The target was a class I SAM-dependent methyltransferase from Actinomycetes, a member of an enzyme family that transfers methyl groups from S-adenosylmethionine to other molecules. The sequence used may be only one domain of the full protein.

Target sequence: MTRPESAAEVFDALGQDYETAFRTATARRAAITDLLADLPPEAKVLDLGAGTGRPTAELLVAAGHDVTGYDVAPKMVELARTQVPAARFELGDMLELSFEPGTWDAITALFSMLQLPRTDQETMIGRLATWLKPGGLLLFATVPADVDEVDFVFMGHPIRASSFTAEALAERLRDAGLEIIREDQAEFVPDHPGAGAEPQLYLTARKPA

The binder was a minibinder of 76 residues.

Starting binder sequence: MLSLKEKIDKLLEDLIKVAKESGKESSVDFYEFERVLKKNGLSFRNLNEIKANPKYEVEFSLANGDGKFGTIRKRK

Computed backbone of the complex, before any changes:
Amino acid sequence: MTRPESAAEVFDALGQDYETAFRTATARRAAITDLLADLPPEAKVLDLGAGTGRPTAELLVAAGHDVTGYDVAPKMVELARTQVPAARFELGDMLELSFEPGTWDAITALFSMLQLPRTDQETMIGRLATWLKPGGLLLFATVPADVDEVDFVFMGHPIRASSFTAEALAERLRDAGLEIIREDQAEFVPDHPGAGAEPQLYLTARKPA
Amino acid sequence: MLSLKEKIDKLLEDLIKVAKESGKESSVDFYEFERVLKKNGLSFRNLNEIKANPKYEVEFSLANGDGKFGTIRKRK
Repeated sequence: MTRPESAAEVFDALGQDYETAFRTATARRAAITDLLADLPPEAKVLDLGAGTGRPTAELLVAAGHDVTGYDVAPKMVELARTQVPAARFELGDMLELSFEPGTWDAITALFSMLQLPRTDQETMIGRLATWLKPGGLLLFATVPADVDEVDFVFMGHPIRASSFTAEALAERLRDAGLEIIREDQAEFVPDHPGAGAEPQLYLTARKPA
Repeated sequence: MLSLKEKIDKLLEDLIKVAKESGKESSVDFYEFERVLKKNGLSFRNLNEIKANPKYEVEFSLANGDGKFGTIRKRK
């Protein structure tokens, strides 16, 4: 395995193939549906690591929400603009974004922080809590494991990934002042003969009113 | 008390056995790997030490579309 690739390098190379590989992930759609039930009408939503815009931004705009997505990969932003023209997509590194406190009714970050070191993930969690309106919602998803800066092969690409156990992540969300209102742990079984299972964690957290 | 090196050697032997018993030749999924880690007093914190072992080539993978987490092969 050569050097780990950046998120931009990986996702520019994958493009549509990423969306296709996870098309059957029903837990992701269920988590977004649950979020939709808790949102005020015409909510202002930030989608970090928006990818191709599907399914997250697509479902949110179909429900009438005001969605802005960011991704570091130019090809992903191009795909998202084409696929989900009702939302706004911008090229951007989430570590460099800045918003006024209380800007967003909701923030989604679905599997978009795994290539960040744990310290950067902790920094981001603090920023997300600040950016949310009082009563605002965070939907966060990851692969839950006590892993820090480990090299993996992801869809044929060398990456370096970090994550937390479900308990450790929940604690970090609480330390940022958020209340966990929903936790879903799911297995994803790829559509491949003899495939094993992979864990997924979805946490919904609320900023107190 | 086994050293870290000895725990890793035992882990790798156990993983090869699990892969064969599951019909997967040389690979295990996340849950199989996690179970064998715990059985041997190791955790995901040890993945880099496991990879560095001198006897086997160990590759970690995630979301590759095939459900593999750890692949263990003889070094060339």

Every structure and every binding outcome below was computed by a model; none was measured in the laboratory.

The site on the target centered on a strand running from Val147 to Phe154, rich in hydrophobic residues but flanked by charged ones such as Asp146 and Glu149. Loops around His192 to Ala197, together with Glu198 and Pro199, formed another side. In the starting model, binder helix 2 met the target through Phe30 and Tyr31, and helix 3 through Phe44, Arg45 and Leu47. Binder strand 1 lay against the target's strand, with Phe60 and Leu62 both forming backbone hydrogen bonds with target Val153. This starting design was the first incumbent.

## Phe30Leu + Leu47Gln

Binder Phe30, on helix 2, packed against target Ala145 and Pro199. Leu47, on helix 3, packed against target Val150. The double mutant was predicted to grip the target far less firmly than the incumbent, which was therefore kept. The model could not settle on a reliable placement for either new side chain, so there were no contacts to compare. One plausible factor was polarity: Gln47 put an amide where a greasy side chain had met a valine.

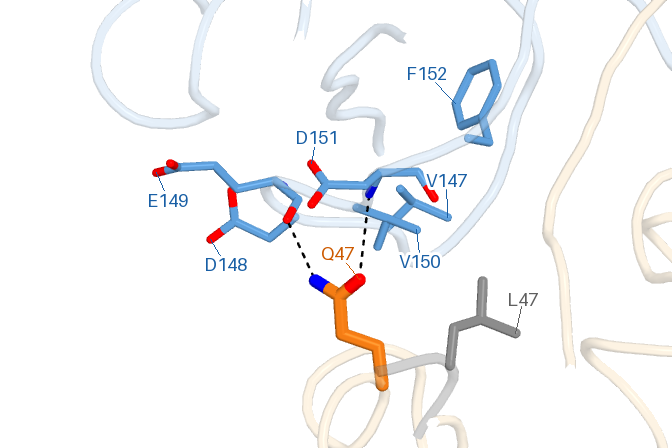
Leu47Gln beside target residues Val147, Glu149, Val150 and Phe152, with the old side chain in gray, the new one in orange and the target in blue. Each close-up shows one of several predicted models, with close polar atoms joined by dashes; the discussion ignores those that don't recur across predictions.

## Tyr31Val + Glu59Asp

Tyr31, on helix 2, lay against target Glu187, Ala197, Glu198 and Pro199. Glu59, on strand 1, packed against target Val153. Introducing both mutations decreased the binder's predicted affinity for the target, and the incumbent stayed in place. Val31 kept only a slight touch on Ala197, and Asp59 had no lasting contact. Both new side chains were smaller than the old ones, which probably explained the lost contact, though the pair could not show which loss mattered more.

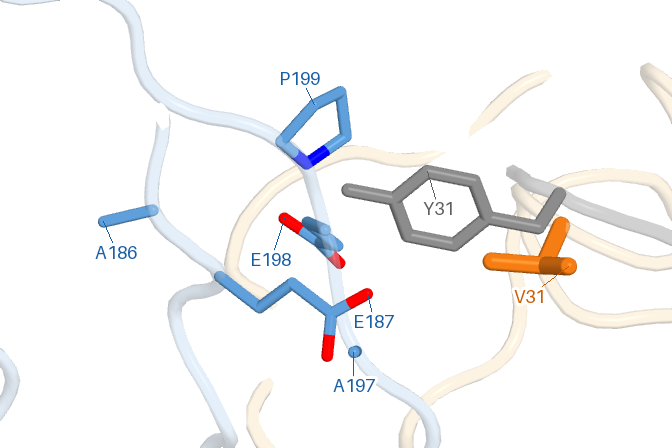
Tyr31Val beside target residues Glu187, Ala197, Glu198 and Pro199.

## Arg45Trp + Ser61Gln

Arg45, on helix 3, formed a salt bridge with target Asp146. Ser61, on strand 1, packed against target Val153. For this mutant, the predicted strength of binding shrank, so the incumbent was unchanged. Trp45 still lay against Asp146 and also reached Asp148, while Gln61 only grazed Val153. A likely contributor was charge: tryptophan is neutral and could not replace arginine's salt bridge to an aspartate.

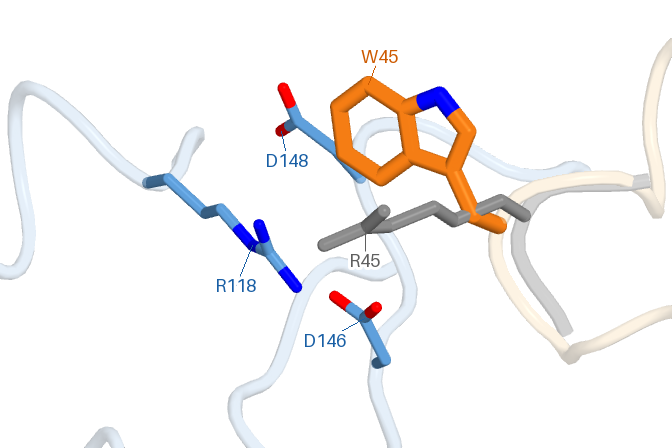
Arg45Trp beside target residues Arg118, Asp146 and Asp148.

## Asn48Ala + Ala63Leu

Asn48, on helix 3, made only slight contact with target Glu149 and Val150. Ala63, in the loop after strand 1, packed against target Phe22 and Phe154, and its backbone hydrogen-bonded to Glu198. The double mutant was, by prediction, likely a poorer binder than the incumbent, which was retained. Ala48 had no steady contact. Leu63 gained packing on Val143 but lost the hydrogen bond to Glu198, perhaps because the bulkier side chain fitted less well there.

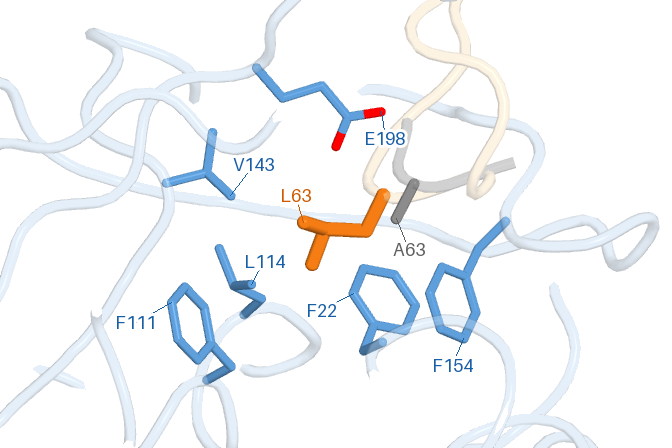
Ala63Leu beside target residues Phe22, Val143, Phe154 and Glu198.

## Lys51Arg + Ser61Tyr

Lys51, on helix 3, made a faint contact with target Asp151. Ser61 packed against target Val153. The double mutant was predicted to grip the target more firmly than the incumbent, and it became the new incumbent. The Arg51 side chain packed on Asp151 and hydrogen-bonded to its backbone, while Tyr61 still packed on Val153. Arginine's positive charge and larger polar head suited an acidic neighbor, but the two mutations came together, so neither could be given the credit.

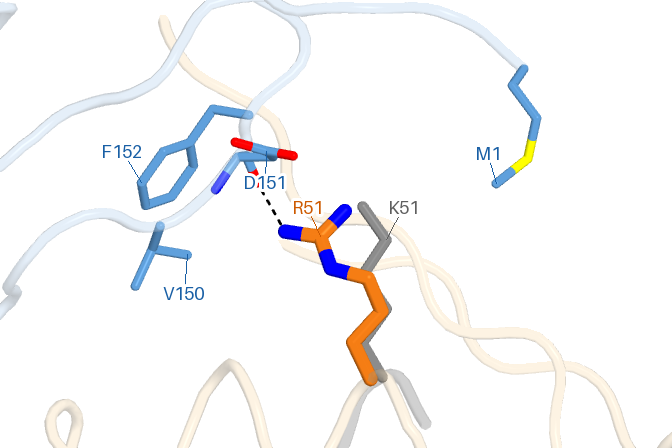
Lys51Arg beside target residues Val150, Asp151 and Phe152.

## Tyr61Phe + Asp66His

The incumbent's Tyr61 packed against target Val153. Asp66, in the loop between the strands, lightly touched target Gly194, Ala195 and Gly196. Introducing both mutations decreased the predicted affinity for the target, and the incumbent held its place. Phe61 still packed on Val153, and His66 made similarly light contacts, now including Pro190. The contacts therefore did little to explain the drop. Chemically, the mutant had lost a hydroxyl at one position and a negative charge at the other.

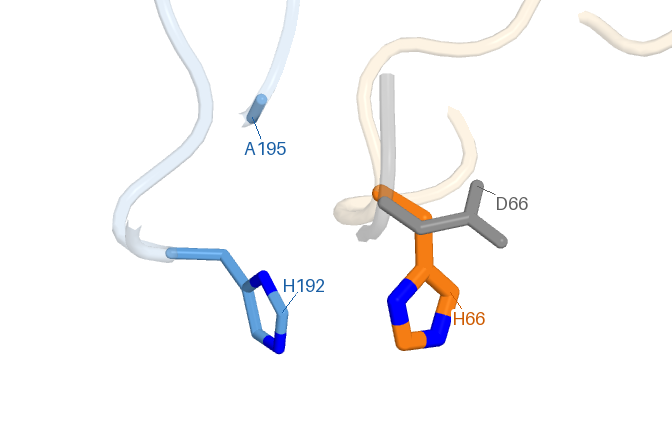
Asp66His beside target residues His192 and Ala195.

## Phe30Gln + Tyr61Gly

In the incumbent, Phe30 packed on target Pro199, and Tyr61 on target Val153. For this mutant, the predicted strength of binding shrank, and the incumbent was kept. Gln30 only brushed Ala197 and Pro199, while Gly61 hardly met Phe152 and Val153. Two aromatic side chains had given way to a polar one and to none at all, which probably cost hydrophobic contact on both sides of the interface.

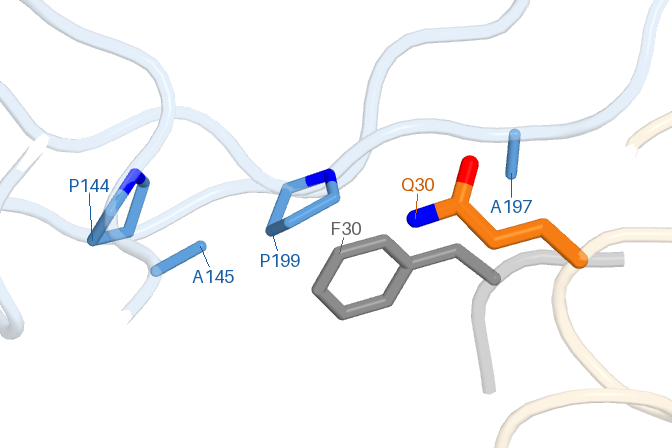
Phe30Gln beside target residues Pro144, Ala145, Ala197 and Pro199.

## Tyr31Arg + Leu62Ala

Tyr31 packed on target Glu187, Ala197, Glu198 and Pro199. Leu62, on strand 1, packed on target Phe152 and formed backbone hydrogen bonds with Val153 and Met155. The double mutant was, by prediction, likely on par with the incumbent, so there was no reason to replace it. Arg31 formed a salt bridge with Glu187, and Ala62 kept both the Phe152 packing and the pairing with Val153. The new attraction between opposite charges may have offset the lost tyrosine contacts.

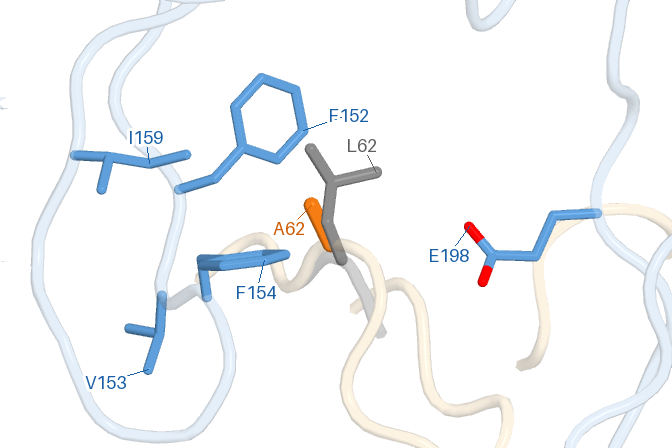
Leu62Ala beside target residues Phe152, Val153, Phe154 and Glu198.

## Leu47Tyr + Glu59Gln

Leu47 packed on target Val150, and Glu59 on target Val153. The double mutant was predicted to grip the target far less firmly than the incumbent, which stayed. Yet both new residues kept their packing, and the Tyr47 side chain added a hydrogen bond to the backbone of Asp151. Elsewhere, Asn48 lost its hydrogen bond to the Glu149 backbone, and Phe60 no longer packed on Val150. Tyrosine's larger size may have disturbed these neighbors, but the contacts alone did not account for so large a fall.

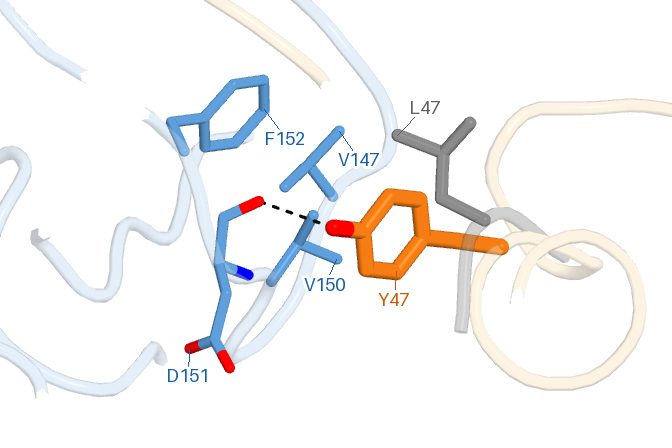
Leu47Tyr beside target residues Val147, Val150, Asp151 and Phe152.

## Leu47Gln + Arg51Phe

Leu47 packed on target Val150, while the Arg51 side chain packed on target Asp151 and hydrogen-bonded to its backbone. Introducing both mutations sharply decreased the predicted affinity for the target, and the incumbent remained. Gln47 still touched Val150 and gained a hydrogen bond to the backbone of Glu149. Phe51, however, barely met Asp151. Phenylalanine has no charge or polar group to offer an aspartate, a likely part of the loss, though not separable from the change at 47.

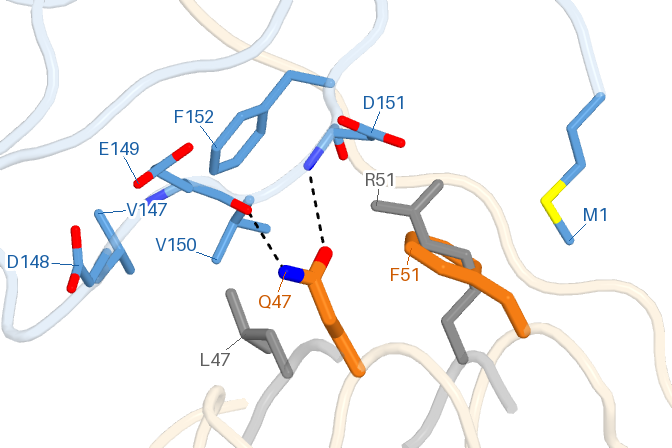
Leu47Gln and Arg51Phe beside target residues Glu149, Val150, Asp151 and Phe152.

## Phe30Met + Leu47Tyr

Phe30 packed on target Pro199, and Leu47 on target Val150. For this mutant, the predicted strength of binding shrank greatly, leaving the incumbent in place. Met30 only skimmed Ala197. Tyr47 again packed on Val150 and hydrogen-bonded to the Asp151 backbone, but Arg51 lost its own hydrogen bond to that backbone. Replacing the aromatic ring at 30 with a flexible, non-aromatic chain may have weakened the contact with Pro199.

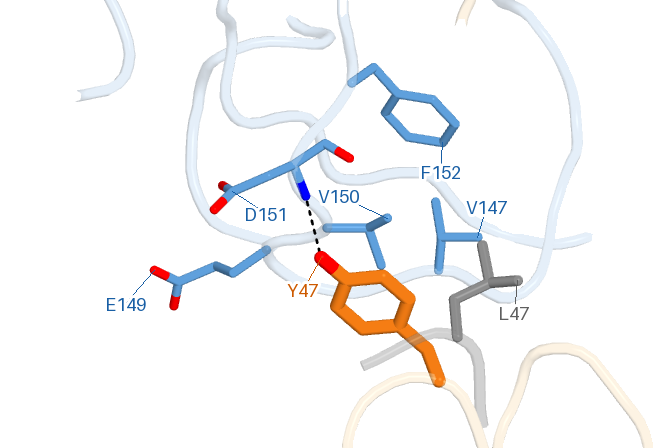
Leu47Tyr beside target residues Val147, Glu149, Val150 and Asp151.

## Phe60Tyr + Gly65Pro

Phe60, on strand 1, packed on target Val150 and Phe152 and formed a backbone hydrogen bond with Val153. Gly65, in the following loop, lightly touched target Pro190, His192 and Ala195. The double mutant was, by prediction, likely a better binder than the incumbent, and it took over that role. Tyr60 kept every one of the old contacts, and Pro65 still touched Pro190 and His192. Tyrosine preserved the aromatic ring, which fitted the retained packing, but the contacts did not reveal where the gain came from.

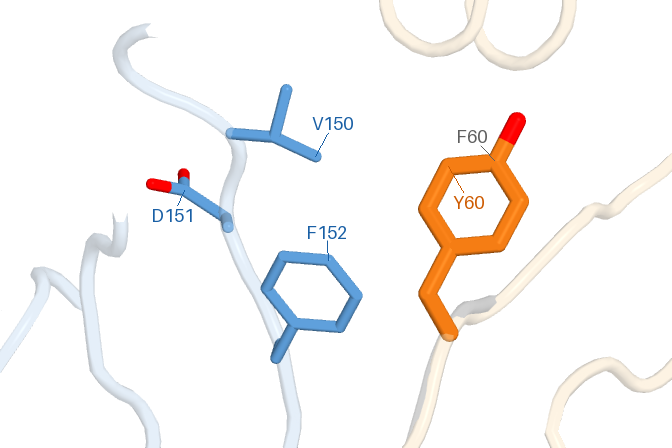
Phe60Tyr beside target residues Val150, Asp151 and Phe152.

## Asn48Gly + Leu62Ser

In the incumbent, the Asn48 side chain hydrogen-bonded to the backbone of target Glu149. Leu62 packed on target Phe152 and paired with Val153 through its backbone. The double mutant was predicted to grip the target far less firmly than the incumbent, which was kept. Gly48 made no steady contact. Ser62 held its backbone pairing and gained a hydrogen bond to Glu198, but lost the packing on Phe152. The small, polar serine was probably a poor substitute for leucine beside that ring.

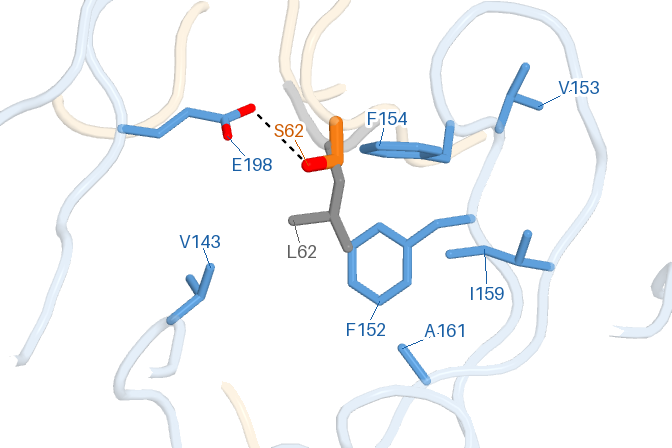
Leu62Ser beside target residues Val143, Phe152, Val153 and Glu198.

## Ala63Gly + Asn64Asp

Ala63 packed on target Phe22 and Phe154, and its backbone hydrogen-bonded to Glu198. Asn64, next in the loop, lightly touched target Phe188 and Pro190. Introducing both mutations increased the predicted affinity for the target, and the double mutant became the incumbent. Gly63 gave up the packing but kept the backbone hydrogen bond, and Asp64 touched the same two residues as before. Nearby, Asp29 gained a hydrogen bond to the backbone of Ala197, and Asp66 one to His192. These new polar contacts may have helped, though neither mutation could be singled out.

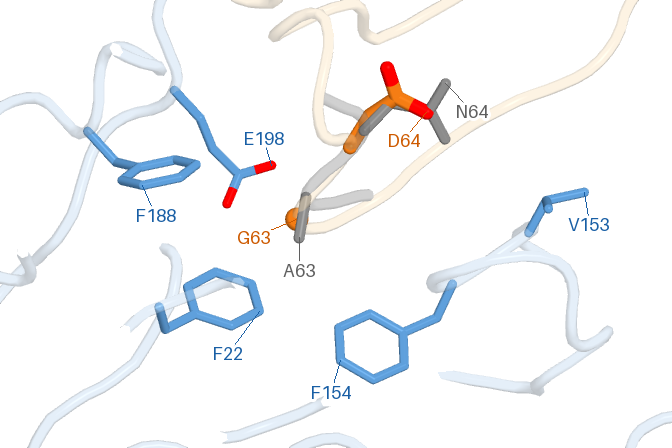
Ala63Gly and Asn64Asp beside target residues Phe22, Phe154, Phe188 and Glu198.

## Leu47Arg + Asp64Glu

Leu47 packed on target Val150, and the incumbent's Asp64 lightly touched target Phe188 and Pro190. For this mutant, the predicted strength of binding shrank greatly, and the incumbent stood. Arg47 still packed on Val150, and the Glu64 side chain gained a hydrogen bond to the backbone of Met155. Meanwhile, Phe30 lost its contact with Ala145, and Arg51 its packing on Asp151. A charged side chain was probably ill suited to the hydrophobic surface at Val150.

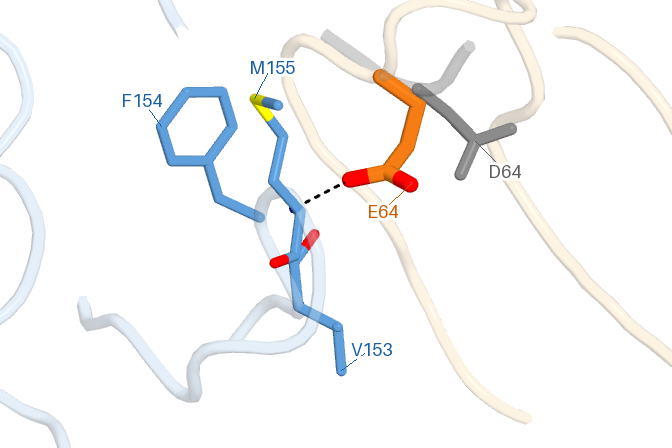
Asp64Glu beside target residues Val153, Phe154 and Met155.

## The best design and what the target wanted

The best design overall was the Ala63Gly + Asn64Asp mutant, which also carried Lys51Arg, Ser61Tyr, Phe60Tyr and Gly65Pro. It was predicted to bind far more strongly than the starting design.

Final binder sequence: MLSLKEKIDKLLEDLIKVAKESGKESSVDFYEFERVLKKNGLSFRNLNEIRANPKYEVEYYLGDPDGKFGTIRKRK

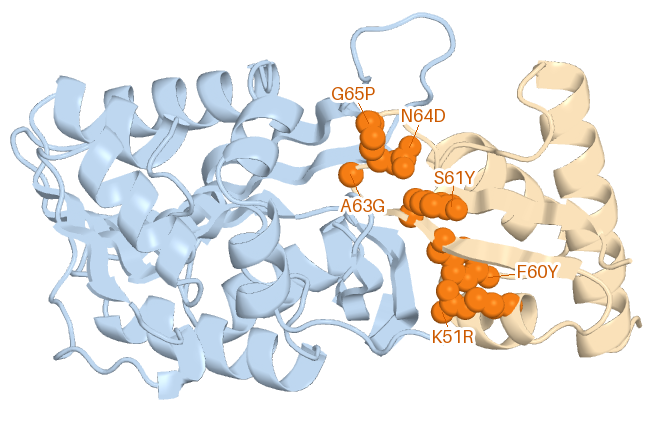
The whole final complex, with the target in pale blue, the binder in pale orange and the side chains that differ from the start as orange spheres.

The predictions favored a hydrophobic core flanked by well-placed charges. Position 47 wanted leucine against target Val150: glutamine, tyrosine and arginine all came with large predicted losses, though always alongside a second mutation. Position 30 favored phenylalanine near Ala145 and Pro199, since leucine, glutamine and methionine all appeared in weaker mutants. On strand 1, an aromatic residue at 60 suited Val150 and Phe152. Tyrosine looked best at 61, while position 62 tolerated alanine but probably not serine.

Around that core, arginine suited positions 45 and 51, near Asp146 and Asp151. Position 31 accepted either tyrosine or an arginine that could pair with Glu187, but valine looked too small. Asparagine at 48 seemed worth keeping, as did glutamate at 59 and aspartate at 66, though only paired mutations spoke for them. In the loop, a small residue at 63 kept the backbone hydrogen bond to Glu198, which leucine lost.

The predictions thus advised against polar or charged side chains facing Val150, against shrinking the aromatic contacts at 30 and 61, and against removing positive charge beside the target's aspartates. They also carried a caution: several mutants gained hydrogen bonds yet were still predicted to bind far less well, so a new contact was no guarantee of a better binder.